User: The target is a bacterial YfcL family protein, or possibly one domain of it, and the binder is an antibody Fv. Both are numbered sequentially along each chain.

Target: MQIERAENLLQWLLSEEDCENDDRRFYCSYLIAHTSLAMSDSVSDSNFFSTMAQSLLETLDKDKLSDQDKTGINSLWLEACDL

Starting design: VH: EVQLQESGPSLVKPSQTLSLTCSVTGDSSSSNKWSWIRKFPGNKLEYMGYIRHDENIFYHPSLKSRISITRDTSKNQYYLQLNSVTTEDTATYYCASFYGEVWGAGTTVTVSS VL: DIVLTQSPATLSVTPGDSVSLSCRASQSMYFLLHWYQQKSHESPRLLIKYFRKRESGIPSRFSGSGSGTDFTLSINSVETEDFGMYFCQQITYSITTFGGGTKLEIK

What is the site like?

Advisor: It is mostly helical, combining nonpolar residues such as F26, I32 and L37 with acidic ones such as E17, D22 and D23. All structures and binding outcomes here are computed predictions, with no assay behind them. Each design is compared with the best so far, the incumbent.

User: Light-chain F31 grazes target A33. Might F31K be expected to bind more poorly?

Advisor: Yes, far poorer binding is expected. No reliable pose emerges. So slight a contact hardly explains that, though a charge may be unwelcome near this nonpolar patch.

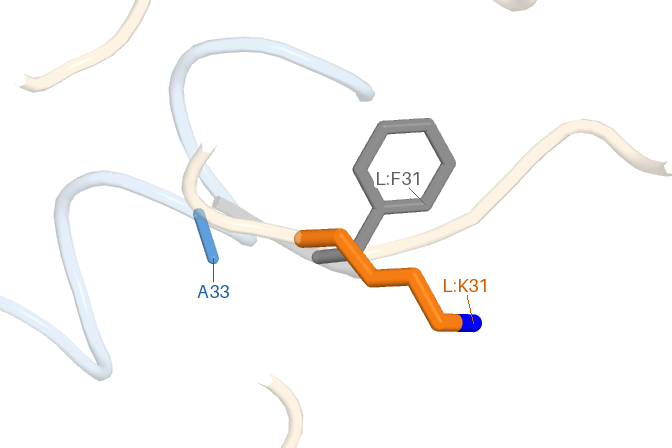
Light-chain F31K near target A33, with the old side chain gray, the new one orange and target residues blue. Only one of the repeated predictions is pictured each time, with dashes for its possible hydrogen bonds; the text follows the consensus of the predictions, so the two can differ.

User: Light-chain Y30 rests against target H34, L37, S55 and T59. How does Y30S stack up against the incumbent on predicted binding?

Advisor: Far behind it. The complex cannot be placed with confidence, probably because serine is too small to span the surface the ring covers.

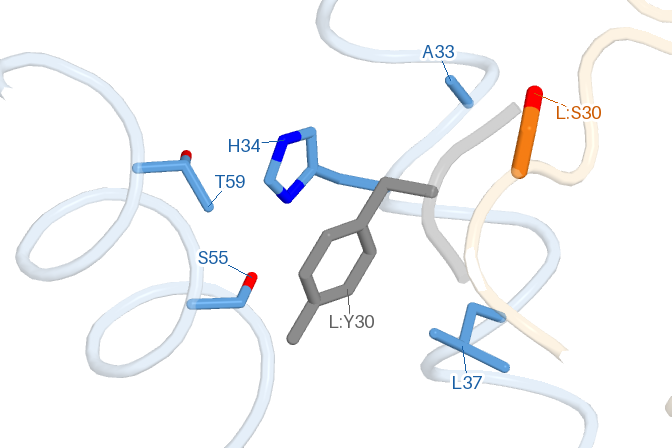
Light-chain Y30S, overlaid on the earlier pose, with target H34, L37, S55 and T59.

User: Light-chain Y93 contacts target F26, Y30 and D63 and hydrogen-bonds to the target's S29 and Y30 backbone. Is Y93Q, together with light-chain Y30G, a predicted improvement?

Advisor: No, it's a step backward. Q93 keeps only target F26, and G30 merely brushes S36. Losing both rings probably outweighs the new packing by light-chain F31, but their separate costs are unclear.

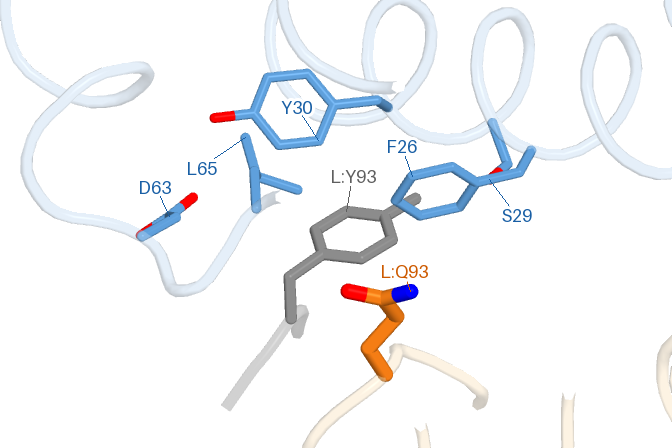
Light-chain Y93Q with target F26, S29, Y30 and D63.

User: Light-chain R52 forms a salt bridge with target E7. True or false: with R52S, predicted binding falls below the incumbent's.

Advisor: True, it is expected to bind less well. Serine makes no lasting contact, and light-chain K53 stops packing against target L14. Arginine's reach and charge probably help secure this edge in the starting design.

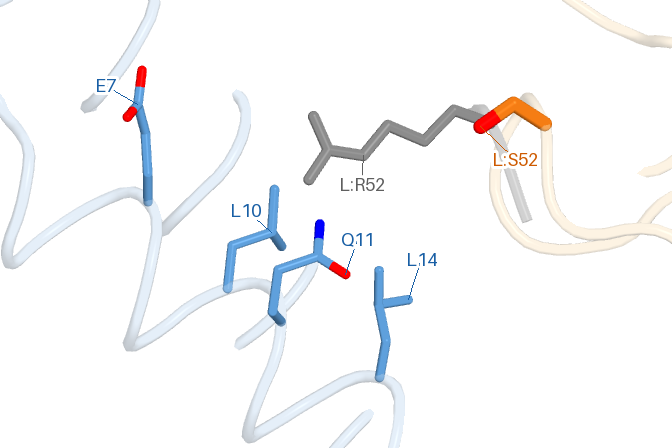
Light-chain R52S with target E7, L10, Q11 and L14.

User: Heavy-chain S31 skims target D22. Might S31A plus light-chain R52N, replacing the same E7 partner, be expected to bind more poorly?

Advisor: Yes, much more poorly, and without a dependable pose. Asparagine cannot form the salt bridge, which may contribute, but neither mutation can be blamed alone.

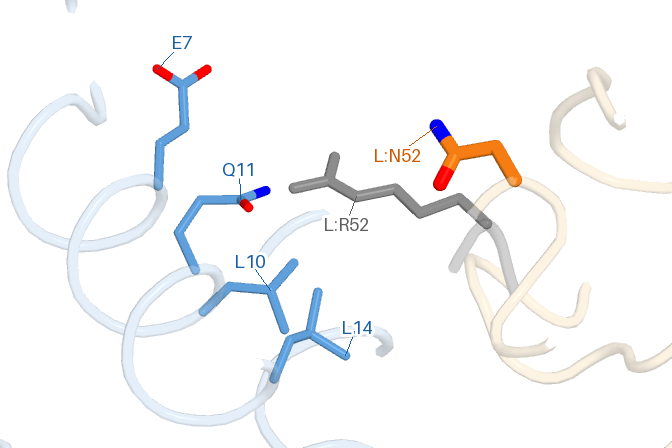
Light-chain R52N with target E7, L10, Q11 and L14.

User: Heavy-chain N32 lies against target D22 and hydrogen-bonds to it through its own backbone. How does N32D compare on predicted binding?

Advisor: Roughly level. The hydrogen bond survives, since it needs no particular side chain. The new negative charge sits near D22, apparently at little cost.

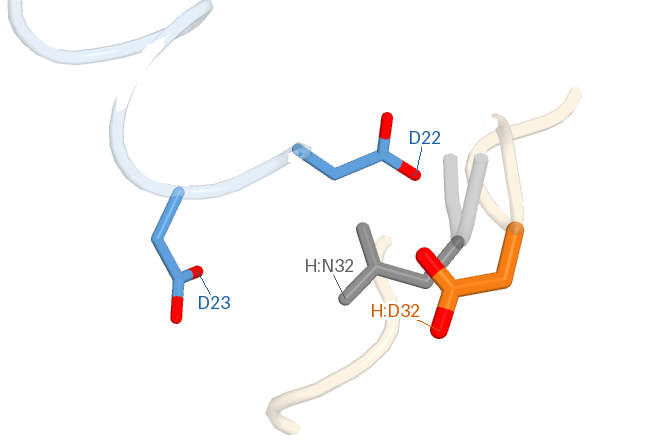
Heavy-chain N32D with target D22 and D23.

User: Heavy-chain Y99 leans on target R25 and hydrogen-bonds to the F26 backbone. Is Y99F predicted to improve binding?

Advisor: Yes, an improvement, and it becomes the incumbent. F99 packs against target D22, R25 and F26, and heavy-chain F98 now meets F26 too, although heavy-chain S30 and N32 lose some packing. A hydroxyl is costly to strip of water, so removing it may let both rings settle more favorably.

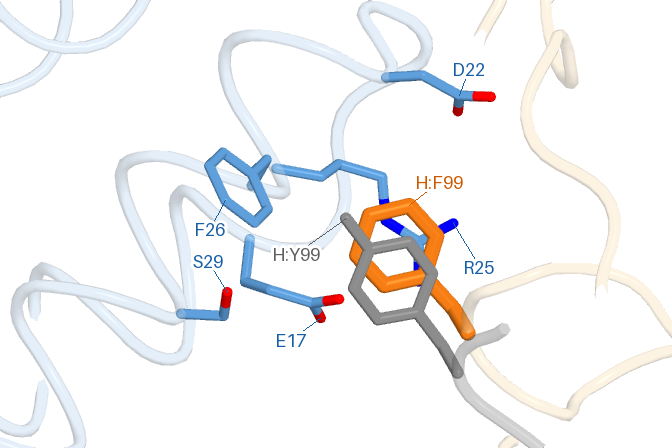
Heavy-chain Y99F with target D22, R25 and F26.

User: Light-chain Y30 still touches target H34, L37, S55 and T59. True or false: with Y30F, predicted binding drops.

Advisor: True, it should bind less well. The ring keeps those neighbors and adds A33, but heavy-chain F99 loses target D22 and light-chain F51 loses S36. The hydroxyl may suit the polar S55 and T59, though no hydrogen bond is evident.

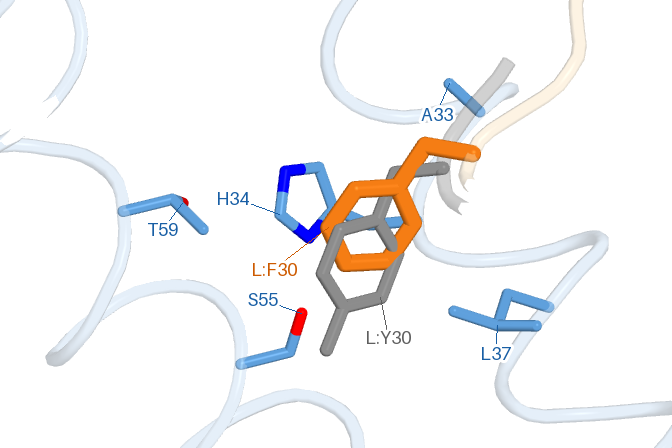
Light-chain Y30F with target A33, H34, L37, S55 and T59.

User: Heavy-chain F98 sits against target F26. Might F98L be expected to bind more poorly?

Advisor: Yes, poorer binding is expected. Leucine does not hold the contact, suggesting that reaching F26 takes an aromatic ring's length and flat face.

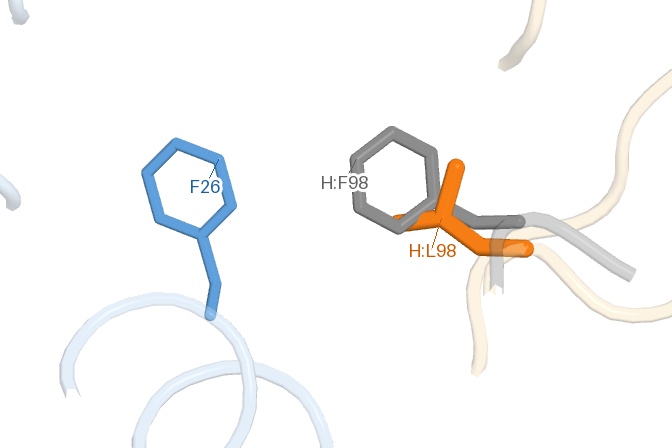
Heavy-chain F98L with target F26.

User: How does heavy-chain F98Y, beside target F26, combined with light-chain F31I, at the faint A33 contact, stack up in the predictions?

Advisor: Behind the incumbent. Y98 retains F26 and I31 reaches target L10 and L14, but the pose shifts, with light-chain Y30 leaving H34 for L10, S36 and M39. That rearrangement may be the cost, and either mutation could cause it.

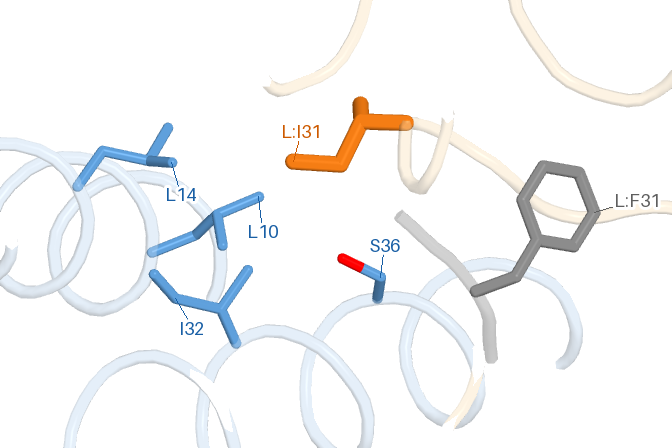
Light-chain F31I with target L10, L14, I32 and S36, the old binder overlaid on the new pose.

User: Heavy-chain K33 contacts target D22 and hydrogen-bonds to its backbone. Is K33S a predicted improvement?

Advisor: No, it's on par. Serine only grazes D22, while heavy-chain R52 picks up target F26 and light-chain R52 picks up L10. These gains may offset the loss.

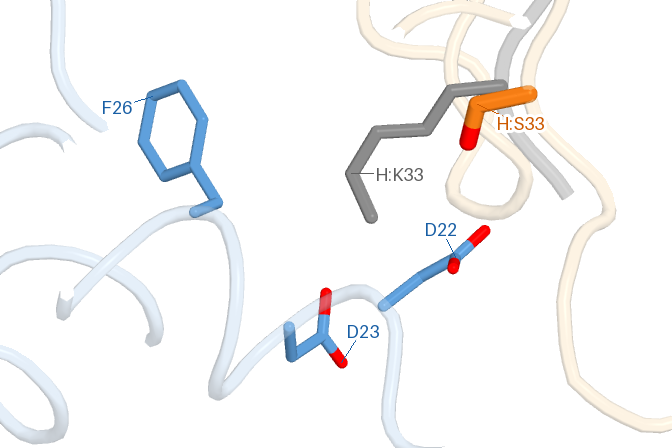
Heavy-chain K33S with target D22, D23 and F26.

User: Heavy-chain D54 brushes target S66, and light-chain M29 brushes L37. True or false: with D54S and M29V, predicted binding weakens.

Advisor: True, and by a wide margin. No trustworthy pose is found, which such marginal contacts don't explain. Either residue might support its loop's shape.

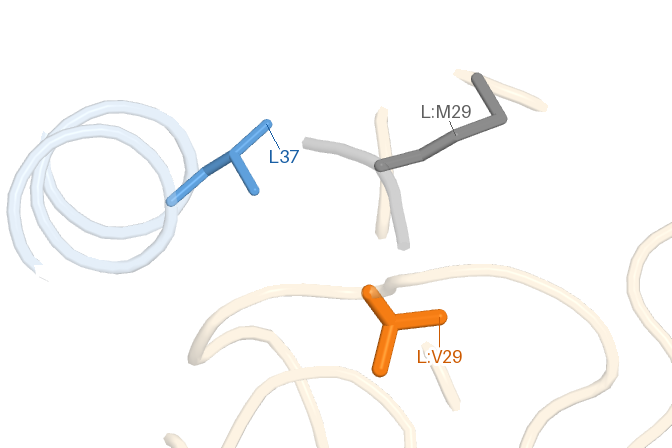
Light-chain M29V, overlaid on the earlier pose, with target L37.

User: Might Y30T, at the light-chain tyrosine covering target H34, L37, S55 and T59, be expected to bind more poorly?

Advisor: Yes, far more poorly. Threonine touches A33, H34 and L37 but misses S55 and T59. As with serine, a hydroxyl on a short side chain seems no substitute for tyrosine's reach.

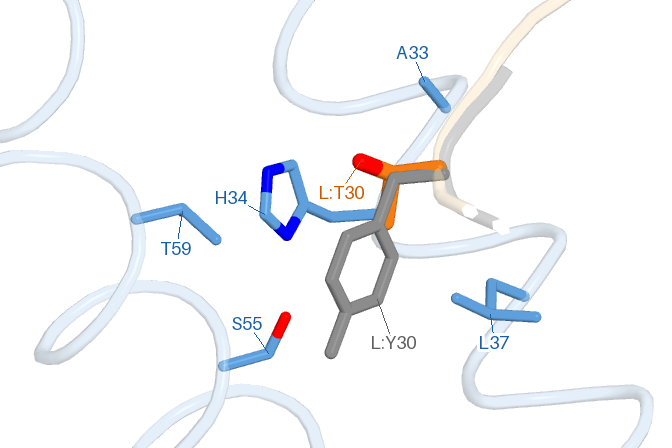
Light-chain Y30T with target A33, H34, L37, S55 and T59.

User: Heavy-chain R52 forms salt bridges with target D23 and D69, and light-chain L32 nestles against S29, I32 and A33. How do heavy-chain R52N and light-chain L32V together compare on predicted binding?

Advisor: Far ahead, making this design the incumbent. N52 has no stable partner, and V32 keeps I32 and A33 but releases S29. Heavy-chain S30 gains a hydrogen bond to the target's E20 backbone, and light-chain R52 meets L10. The smaller valine may seat better against the helix, though this pair alone cannot assign credit.

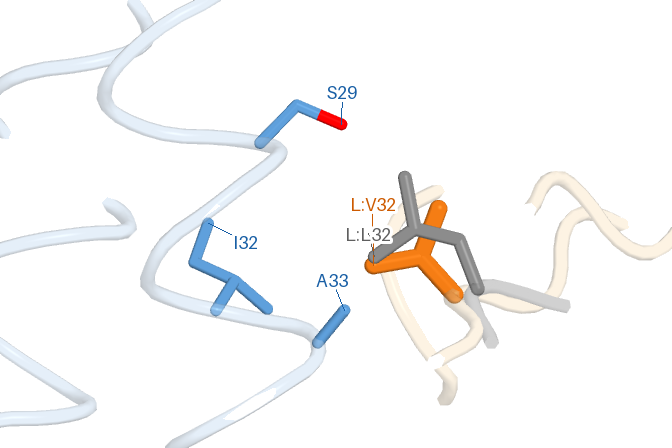
Light-chain L32V with target S29, I32 and A33.

User: Is heavy-chain S30G, at that E20 hydrogen bond, plus light-chain R52N, at the E7 and L10 contacts, a predicted improvement?

Advisor: No, it's on par. Light-chain N52 loses both contacts, while heavy-chain G30 and K33 hydrogen-bond to target D22 through their backbones. Either these compensate, or the E7 salt bridge matters less than in the starting design.

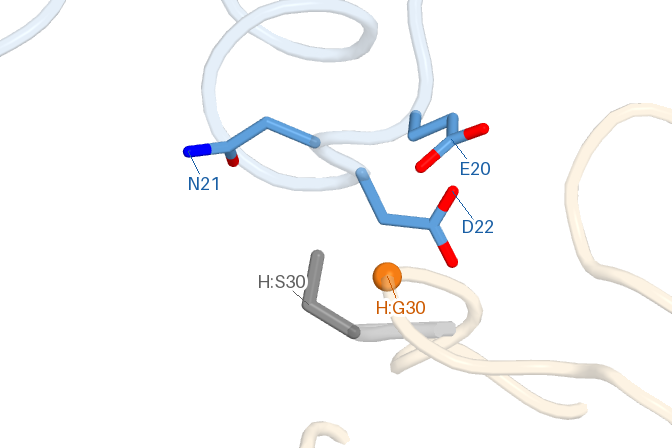
Heavy-chain S30G with target E20, N21 and D22.

User: Heavy-chain S31 just reaches target D22, and heavy-chain N52 has no regular partner. True or false: with S31N and N52R, predicted binding declines.

Advisor: False; it should bind about as well. N31 still only skims D22, and R52 regains target D23 and D69. Losses elsewhere, including the E20 hydrogen bond, may cancel any benefit.

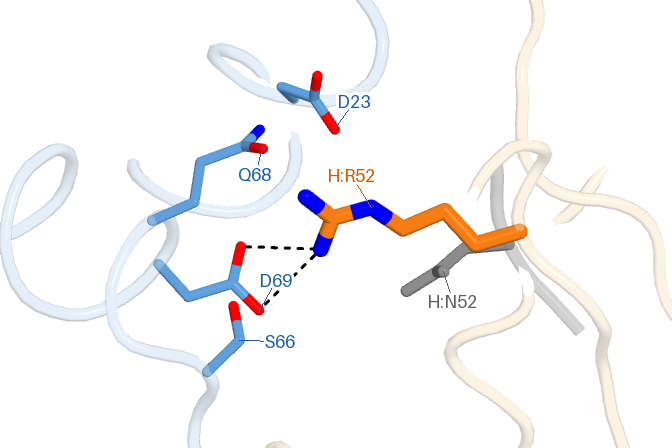
Heavy-chain N52R with target D23, S66, Q68 and D69.

User: Might heavy-chain N52R alone, replacing that unengaged asparagine, be expected to bind more poorly?

Advisor: No; binding should be similar. The salt bridges to target D23 and D69 return without benefit, perhaps because water competes for those charges. With this position roughly neutral, the earlier large gain points to light-chain L32V.

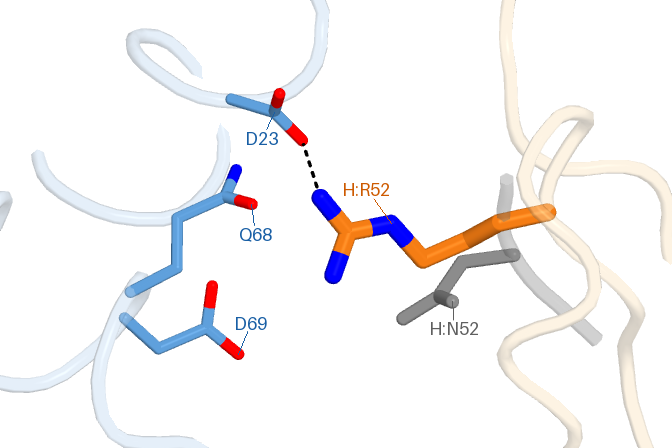
Heavy-chain N52R with target D23, Q68 and D69.

User: Which design is best overall?

Advisor: The one carrying heavy-chain Y99F, heavy-chain R52N and light-chain L32V. It is predicted to bind far better than the start, with a confidently modelled interface.

Final design: VH: EVQLQESGPSLVKPSQTLSLTCSVTGDSSSSNKWSWIRKFPGNKLEYMGYINHDENIFYHPSLKSRISITRDTSKNQYYLQLNSVTTEDTATYYCASFFGEVWGAGTTVTVSS VL: DIVLTQSPATLSVTPGDSVSLSCRASQSMYFVLHWYQQKSHESPRLLIKYFRKRESGIPSRFSGSGSGTDFTLSINSVETEDFGMYFCQQITYSITTFGGGTKLEIK

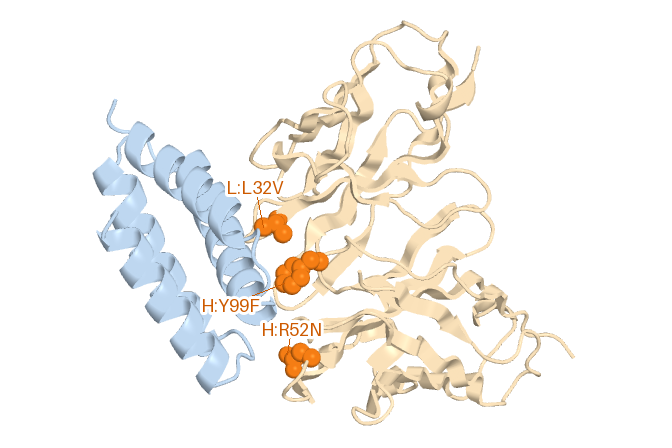
The final complex, target pale blue and binder pale orange, with side chains changed from the start as orange spheres.

User: What does this target want from a binder?

Advisor: The predictions favor aromatic packing with a close fit. Around target F26, they favor phenylalanine at heavy-chain 98 and 99. At light-chain 30 they favor tyrosine, spanning target H34, L37, S55 and T59, and at light-chain 32 a compact valine against I32 and A33. Light-chain Y93 near target F26 and Y50 near L14 and E17 also make broad contacts, though neither is tested alone.

Charge pairs are less decisive. Light-chain R52 opposite target E7 is worth keeping, although its value depends on context, while heavy-chain 32, 33 and 52 tolerate the polar substitutions tried.

The predictions argue against shrinking light-chain Y30 or removing its hydroxyl, against lysine at light-chain 31, and against leucine at heavy-chain 98. They also discourage treating lightly contacting residues as free to change, since replacing light-chain M29 and heavy-chain D54 together sharply weakens modelled binding.